The target is a Sel1 repeat family protein from Cyanophyceae: MSHSDSIAPLPGQREFEAGKYDRALPLLLPVAQDGHAEAQCMIGCIYQLGLGSAAPDFHEAIAWYRRAAALGYGVASNNLAGMYLSGSGVPVDRDRARQLYEQARSQGFIGGIIDD

The starting binder is an antibody Fv: VH: EVQLVQSGAEVKKPGESLKISCKGSGYSFTFDYIGWVRQMPGKGLEWMGIIDPFDSVARYSPSFQGQVTISADKSISTAYLQWSSLKASDTAMYYCARRPLFTPSLDFWGQGTLVTVSS VL: DIVMTQSPDSLAVSLGERATINCKSSQSLYNKQLKRNALAWYQQKPGQPPKLLIYWASRRESGVPDRFSGSGSGTDFTLTISSLQAEDVAVYYCQQQYDYPLTFGQGTKVEIK

Here is the predicted structure of the unmutated complex.
Amino acid sequence: MSHSDSIAPLPGQREFEAGKYDRALPLLLPVAQDGHAEAQCMIGCIYQLGLGSAAPDFHEAIAWYRRAAALGYGVASNNLAGMYLSGSGVPVDRDRARQLYEQARSQGFIGGIIDD
Amino acid sequence: EVQLVQSGAEVKKPGESLKISCKGSGYSFTFDYIGWVRQMPGKGLEWMGIIDPFDSVARYSPSFQGQVTISADKSISTAYLQWSSLKASDTAMYYCARRPLFTPSLDFWGQGTLVTVSS
Amino acid sequence: DIVMTQSPDSLAVSLGERATINCKSSQSLYNKQLKRNALAWYQQKPGQPPKLLIYWASRRESGVPDRFSGSGSGTDFTLTISSLQAEDVAVYYCQQQYDYPLTFGQGTKVEIK
């Protein structure tokens, strides 16, 4: 019997979740460039932490997260909030981080709690 | 290969403290959450809480709030579950499990840590 | 808290026959933004940690045999084992991933009849 007819993993998702980031990135990049928000967000993660052979690049990470968040993808809003909270590639801005966590929840994501 | 390796079985007396560990490997520890699940002898699974290693913020089931402390040290890819004063009713198997950021599931589980608290 | 209720508590099925396990949540698990149900199924064989079978209500985890399938939406979900094998003797749990605390069902024990 085949897989479910509902939702299939996107190209590179299995590789990303298995920690095979060098294999994941070339699979994710074409679909991310075509506007796939989940792929954009996974690429953001790769650049935020410099996963696999990629060097860390907070500015690249933020750019990808912003694209995905603009498409309504709550995980990207959550991760971008974390970058404002930690000051990674942007100045620390707790009010902006709080707004982005609220946006993430309205976009269907649970997680991320700003500490007052 | 993704793995979660837990610290070994513990035999304790009531009132003693305990900190058990869960070390992740084969993936980036920082993005994925670590959940803790209790299984009392012969009983079902109980969600205890979850931690986001990125910001070290934990969420607890109301049944476990104030009973345990969940923490993480992302520099060594390790999450912890800690009691300040064990009770005999804490005797159980304790599992850690990874919850991927993008997929809401517990996709990889540790082998479990058996904690026995007896007089 | 979202309460997860499984039925039956135990189930005896002959080898090669279909096993059906139901899971009901006290509120909808449907995420409108993602158009997905935040429900997972786990298998726990005797003496082993739990193993993920199904996530998003209906998607099989990698390496899980085709005989396992998940279905349902909203508050009513089903795990089906189309042709029970001896190695499928286990306790099965549903879990909601919709809102904290991320509660489990009480479990369903599947045995060979």

The site combines a largely hydrophobic helical surface, including F16, C41, M42, C45, L49 and V75, with a loop running from G108 to I113. Binder residues are marked HC (heavy chain) or LC (light chain) and numbered sequentially along each chain; unmarked residues belong to the target. All structures and outcomes here are computed, and none is confirmed by experiment.

## Trial 1: HC 31 and 102

HC F31 rests against C45, Q48 and L49, while HC F102 sits among F16, C41, M42, C45, Y73 and V75. What does HC F31->L + HC F102->K do?

Predicted binding is sharply reduced, and the binder cannot be placed reliably. A charged lysine probably suits that hydrophobic patch poorly, though this trial cannot separate the swaps. The starting design stays.

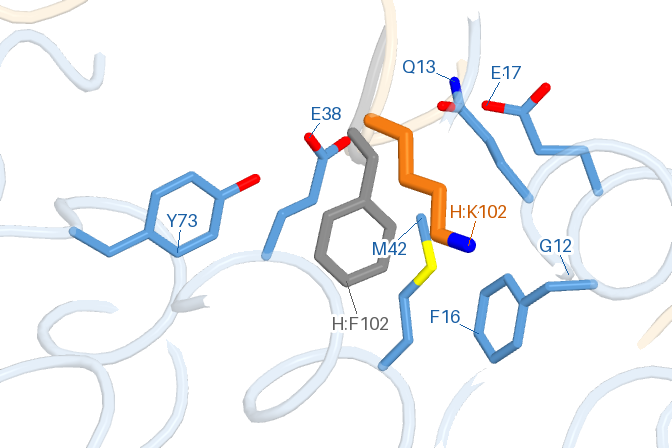
HC F102->K overlaid on the earlier pose near F16, M42 and Y73, with the old side chain gray, the new one orange and target residues blue. The close-ups each come from a single predicted structure, whose polar contacts are dashed; the text counts only contacts that most of the models share.

## Trial 2: LC 31

LC N31 hydrogen-bonds to the backbone of G108. How does LC N31->I fare?

The swap is predicted to be strongly deleterious and is dropped. No dependable pose emerges, but isoleucine's side chain cannot form that hydrogen bond, which may explain the loss.

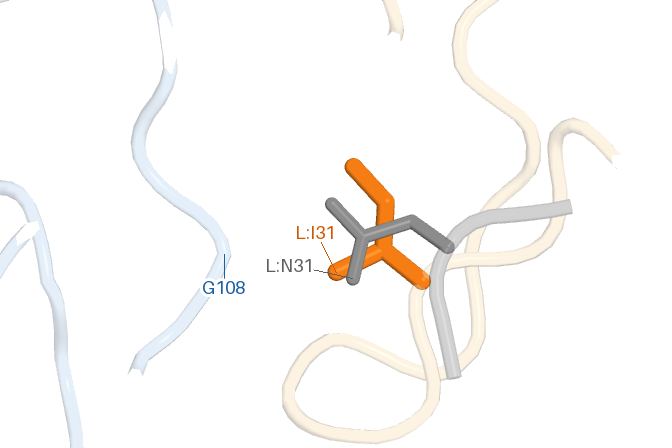
LC N31->I beside target G108.

## Trial 3: HC 26 and 54

HC G26 grazes A18 and G19, and HC F54 brushes G82 and S86. Does HC G26->H + HC F54->T matter?

Predicted binding is essentially unchanged, so the pair is not kept. Neither new residue holds a steady contact, and gains elsewhere, including a hydrogen bond from HC Y33 to the G111 backbone, bring no clear benefit.

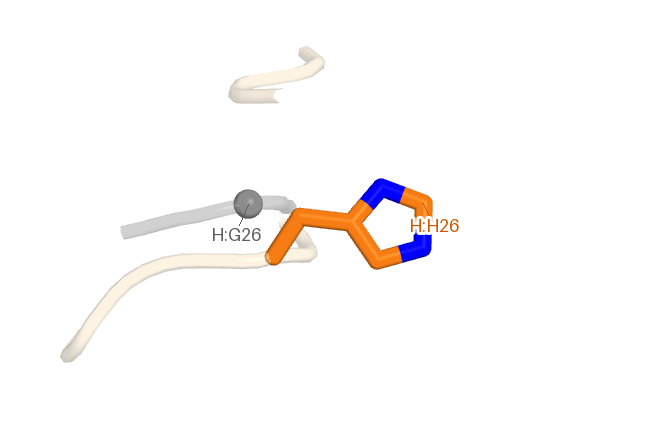
HC G26->H, with no target residue close enough to draw.

## Trial 4: HC 101

HC L101 lies against V75 and F109. What happens with HC L101->W?

The variant is far less likely to bind, by the model, and is set aside. Its placement is uncertain; tryptophan may be too bulky for the space leucine occupies.

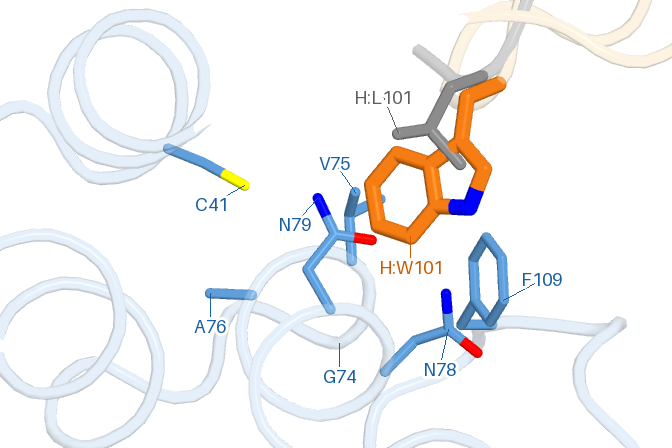
HC L101->W overlaid on the earlier pose near V75, N78 and F109.

## Trial 5: HC 55 and LC 59

HC D55 has no stable target contact, and LC R59 leans on I7. What comes of HC D55->F + LC R59->T?

Predicted binding is greatly improved, making this the best design so far. HC F55 packs against Q48, G82, M83 and S86, while LC T59 has no lasting contact. The binder shifts: HC Y33 now hydrogen-bonds to N78 and HC F54 meets Q48, while HC V2, HC S28 and HC V57 lose contacts. The ring plausibly covers surface that a short, charged aspartate cannot, although neither swap is tested alone. Both carry forward.

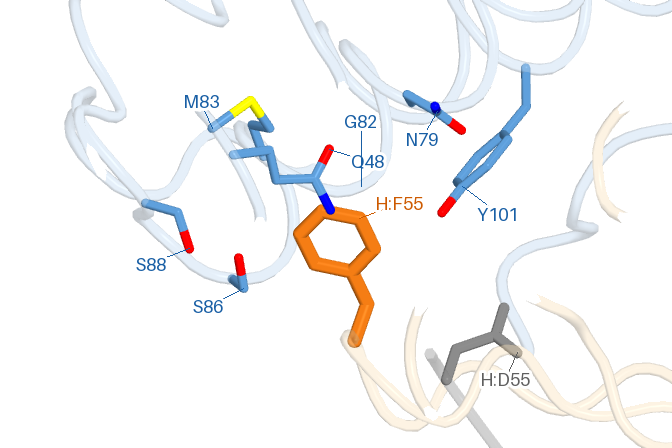
HC D55->F near Q48, G82, M83 and S86.

## Trial 6: HC 31

In this pose, HC F31 touches F16, C45 and L49. What does HC F31->L do alone?

It is expected to enhance affinity substantially and joins the best design so far. Leucine keeps the same partners. HC S28 gains a hydrogen bond to Y21 and the LC Y98 backbone gains one to R105, while HC Y33 leaves F109 and LC Y100 loses its bond to I110. The smaller side chain may let its neighbors settle better. This also points toward the lysine in trial 1, though the background differs.

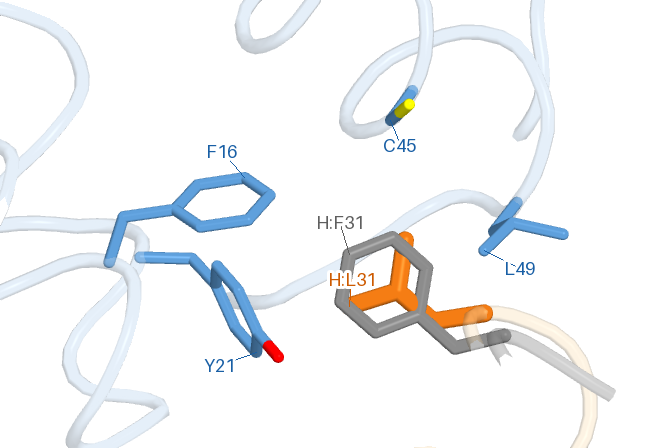
HC F31->L among F16, Y21, C45 and L49.

## Trial 7: HC 55

HC F55 covers Q48, G82, M83 and S86. What does adding a hydroxyl through HC F55->Y change?

It is predicted to impair binding severely, so phenylalanine stays. Tyrosine only skims G82 and Y101, the pose moves, and the hydrogen bonds from HC S28 to Y21 and HC Y33 to N78 disappear. This spot seems unable to accommodate the polar tip.

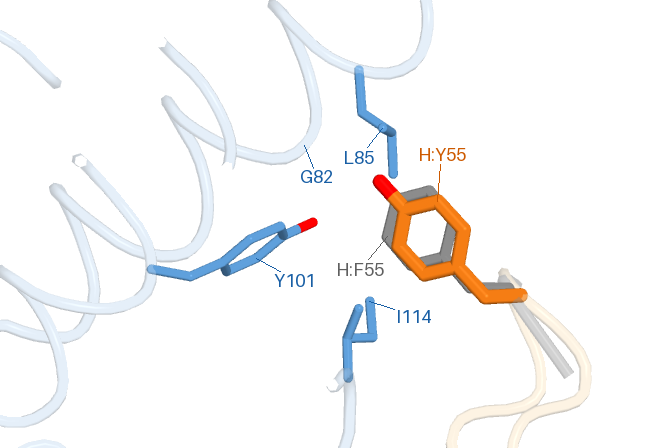
HC F55->Y near G82, L85 and Y101, with the old binder overlaid on the new pose.

## Trial 8: HC 102 and LC 98

HC F102 nestles among F16, E38, C41, M42, C45, Y73 and V75, and the LC Y98 backbone bonds to R105. How does HC F102->S + LC Y98->L compare?

Predicted binding is much reduced, and neither swap is kept. Serine scarcely reaches Y73 and V75, while LC L98 only grazes I110. Emptying the hydrophobic pocket is a likely cost, but the lost R105 bond may contribute.

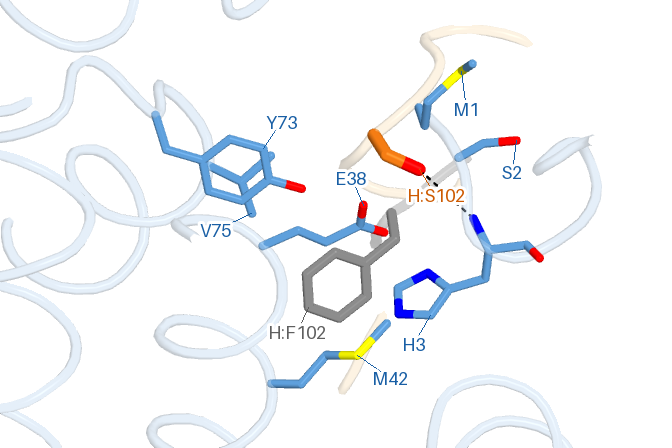
HC F102->S near E38, M42, Y73 and V75.

## Trial 9: LC 36

LC R36 makes no consistent target contact. Does LC R36->K make a difference?

The swap is predicted to be neutral, and arginine stays. Lysine keeps the charge and likewise finds no steady partner, so the interface probably notices little.

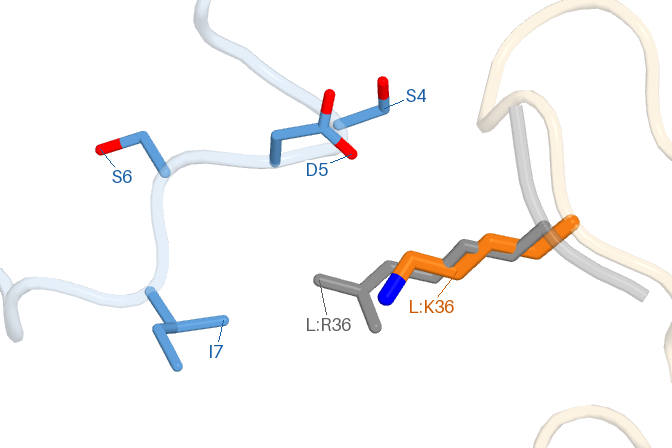
LC R36->K with target S4, D5, S6 and I7.

## Trial 10: HC 31 and 57

HC L31 contacts F16, C45 and L49; HC V57 lightly touches L85, Y101, G112 and I113. What follows from HC L31->V + HC V57->E?

The pair is expected to reduce affinity greatly and is discarded. In a shifted pose, valine meets F16 and L51, glutamate lies against I113 and I114, and HC Y33 loses its bond to N78. Valine may be too short, or the charge poorly suited to nonpolar neighbors.

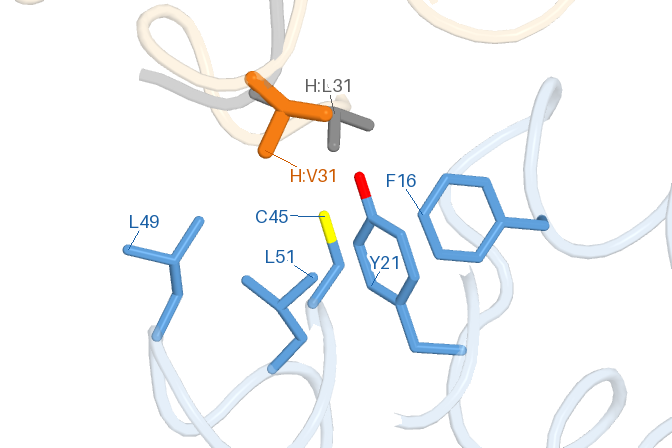
HC L31->V near F16, C45, L49 and L51.

## Trial 11: HC 101 and LC 33

HC L101 still touches V75 and F109. LC Q33 rests on S106 and Q107 and hydrogen-bonds to the S106 backbone. What about HC L101->W + LC Q33->R?

By the model, this variant is much less likely to bind, and it is dropped. No reliable pose appears. The result echoes tryptophan alone in trial 4, leaving arginine's share unknown.

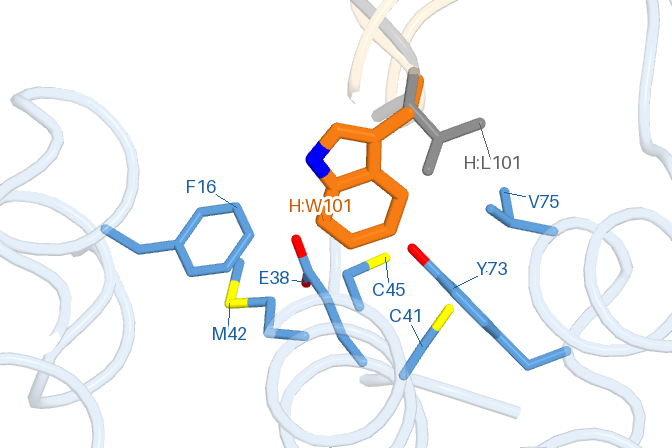
HC L101->W with F16, C41, M42, Y73 and V75.

## Trial 12: LC 36 and 97

LC R36 lacks a steady partner, and LC Q97 just reaches I110. Where does LC R36->Y + LC Q97->R land?

It is predicted to be highly deleterious and is not adopted. Both positions engage the target as little as before, although LC Y98 loses its bond to R105. The direct contacts do not explain so large a drop.

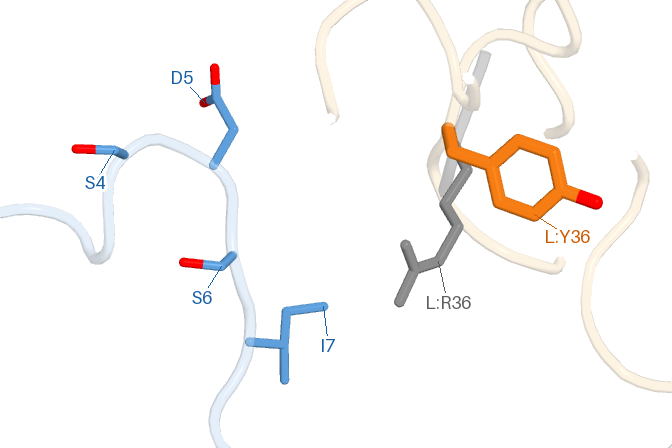
LC R36->Y with target S4, D5, S6 and I7.

## Trial 13: HC 55 and LC 99

HC F55 sits on Q48, G82, M83 and S86, while LC D99 forms a salt bridge with R105. What is the effect of HC F55->E + LC D99->S?

Predicted binding is steeply reduced, so both are rejected. Glutamate retains only G82, and serine merely brushes I110. R105 loses its salt bridge and its bond to LC Y98, and now lies near the similarly charged HC R59. Lost packing and charge repulsion could both matter.

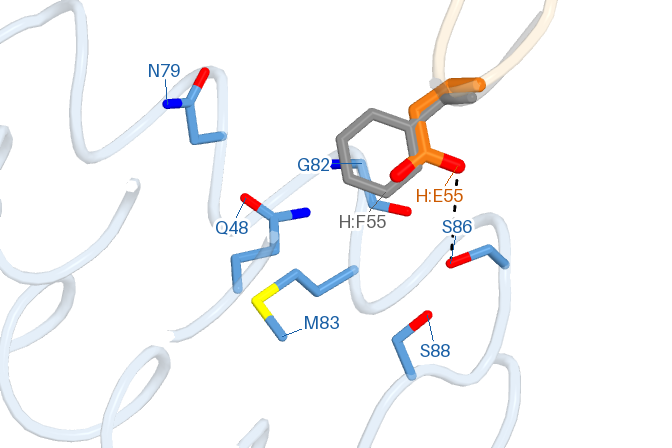
HC F55->E near Q48, G82, M83 and S86.

## Trial 14: HC 31 and 55

HC L31 meets F16, C45 and L49, and HC F55 meets Q48, G82, M83 and S86. How does HC L31->W + HC F55->A turn out?

The combination is predicted to impair binding heavily and is left out. Tryptophan keeps leucine's partners, but alanine only skims G82, L85 and Y101. The pose shifts, breaking the HC S28 and LC Y98 hydrogen bonds. Crowding at HC 31, missing bulk at HC 55, or both may be responsible.

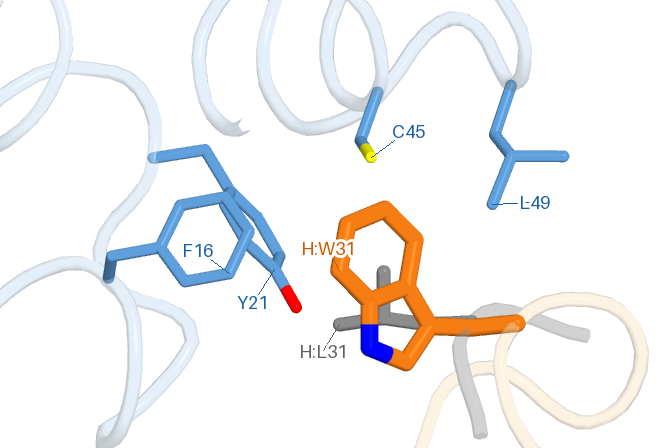
HC L31->W among F16, Y21, C45 and L49.

## What the predictions favor

The overall best, HC F31->L + HC D55->F + LC R59->T, has a confidently modelled interface and far better predicted binding than the start: VH: EVQLVQSGAEVKKPGESLKISCKGSGYSFTLDYIGWVRQMPGKGLEWMGIIDPFFSVARYSPSFQGQVTISADKSISTAYLQWSSLKASDTAMYYCARRPLFTPSLDFWGQGTLVTVSS VL: DIVMTQSPDSLAVSLGERATINCKSSQSLYNKQLKRNALAWYQQKPGQPPKLLIYWASTRESGVPDRFSGSGSGTDFTLTISSLQAEDVAVYYCQQQYDYPLTFGQGTKVEIK

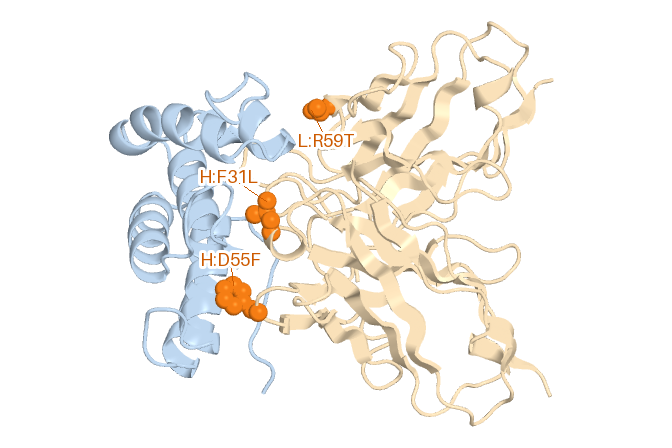
The final complex, with the target pale blue, the binder pale orange and side chains that differ from the start as orange spheres.

Against the helical surface, the predictions favor well-fitted hydrophobic side chains. Single swaps support leucine over phenylalanine at HC 31, phenylalanine over tyrosine at HC 55, and leucine over tryptophan at HC 101. Phenylalanine at HC 102 also appears central, though that evidence comes from paired swaps.

Around this core, they favor polar partners: most clearly LC N31 for the G108 backbone, and more tentatively HC S28 for Y21, HC Y33 for N78, LC Q33 for S106, and the acidic LC D99 and the LC Y98 backbone for R105. They argue against small or charged residues at HC 55 and HC 102, extra bulk at HC 101, and a nonpolar replacement at LC 31.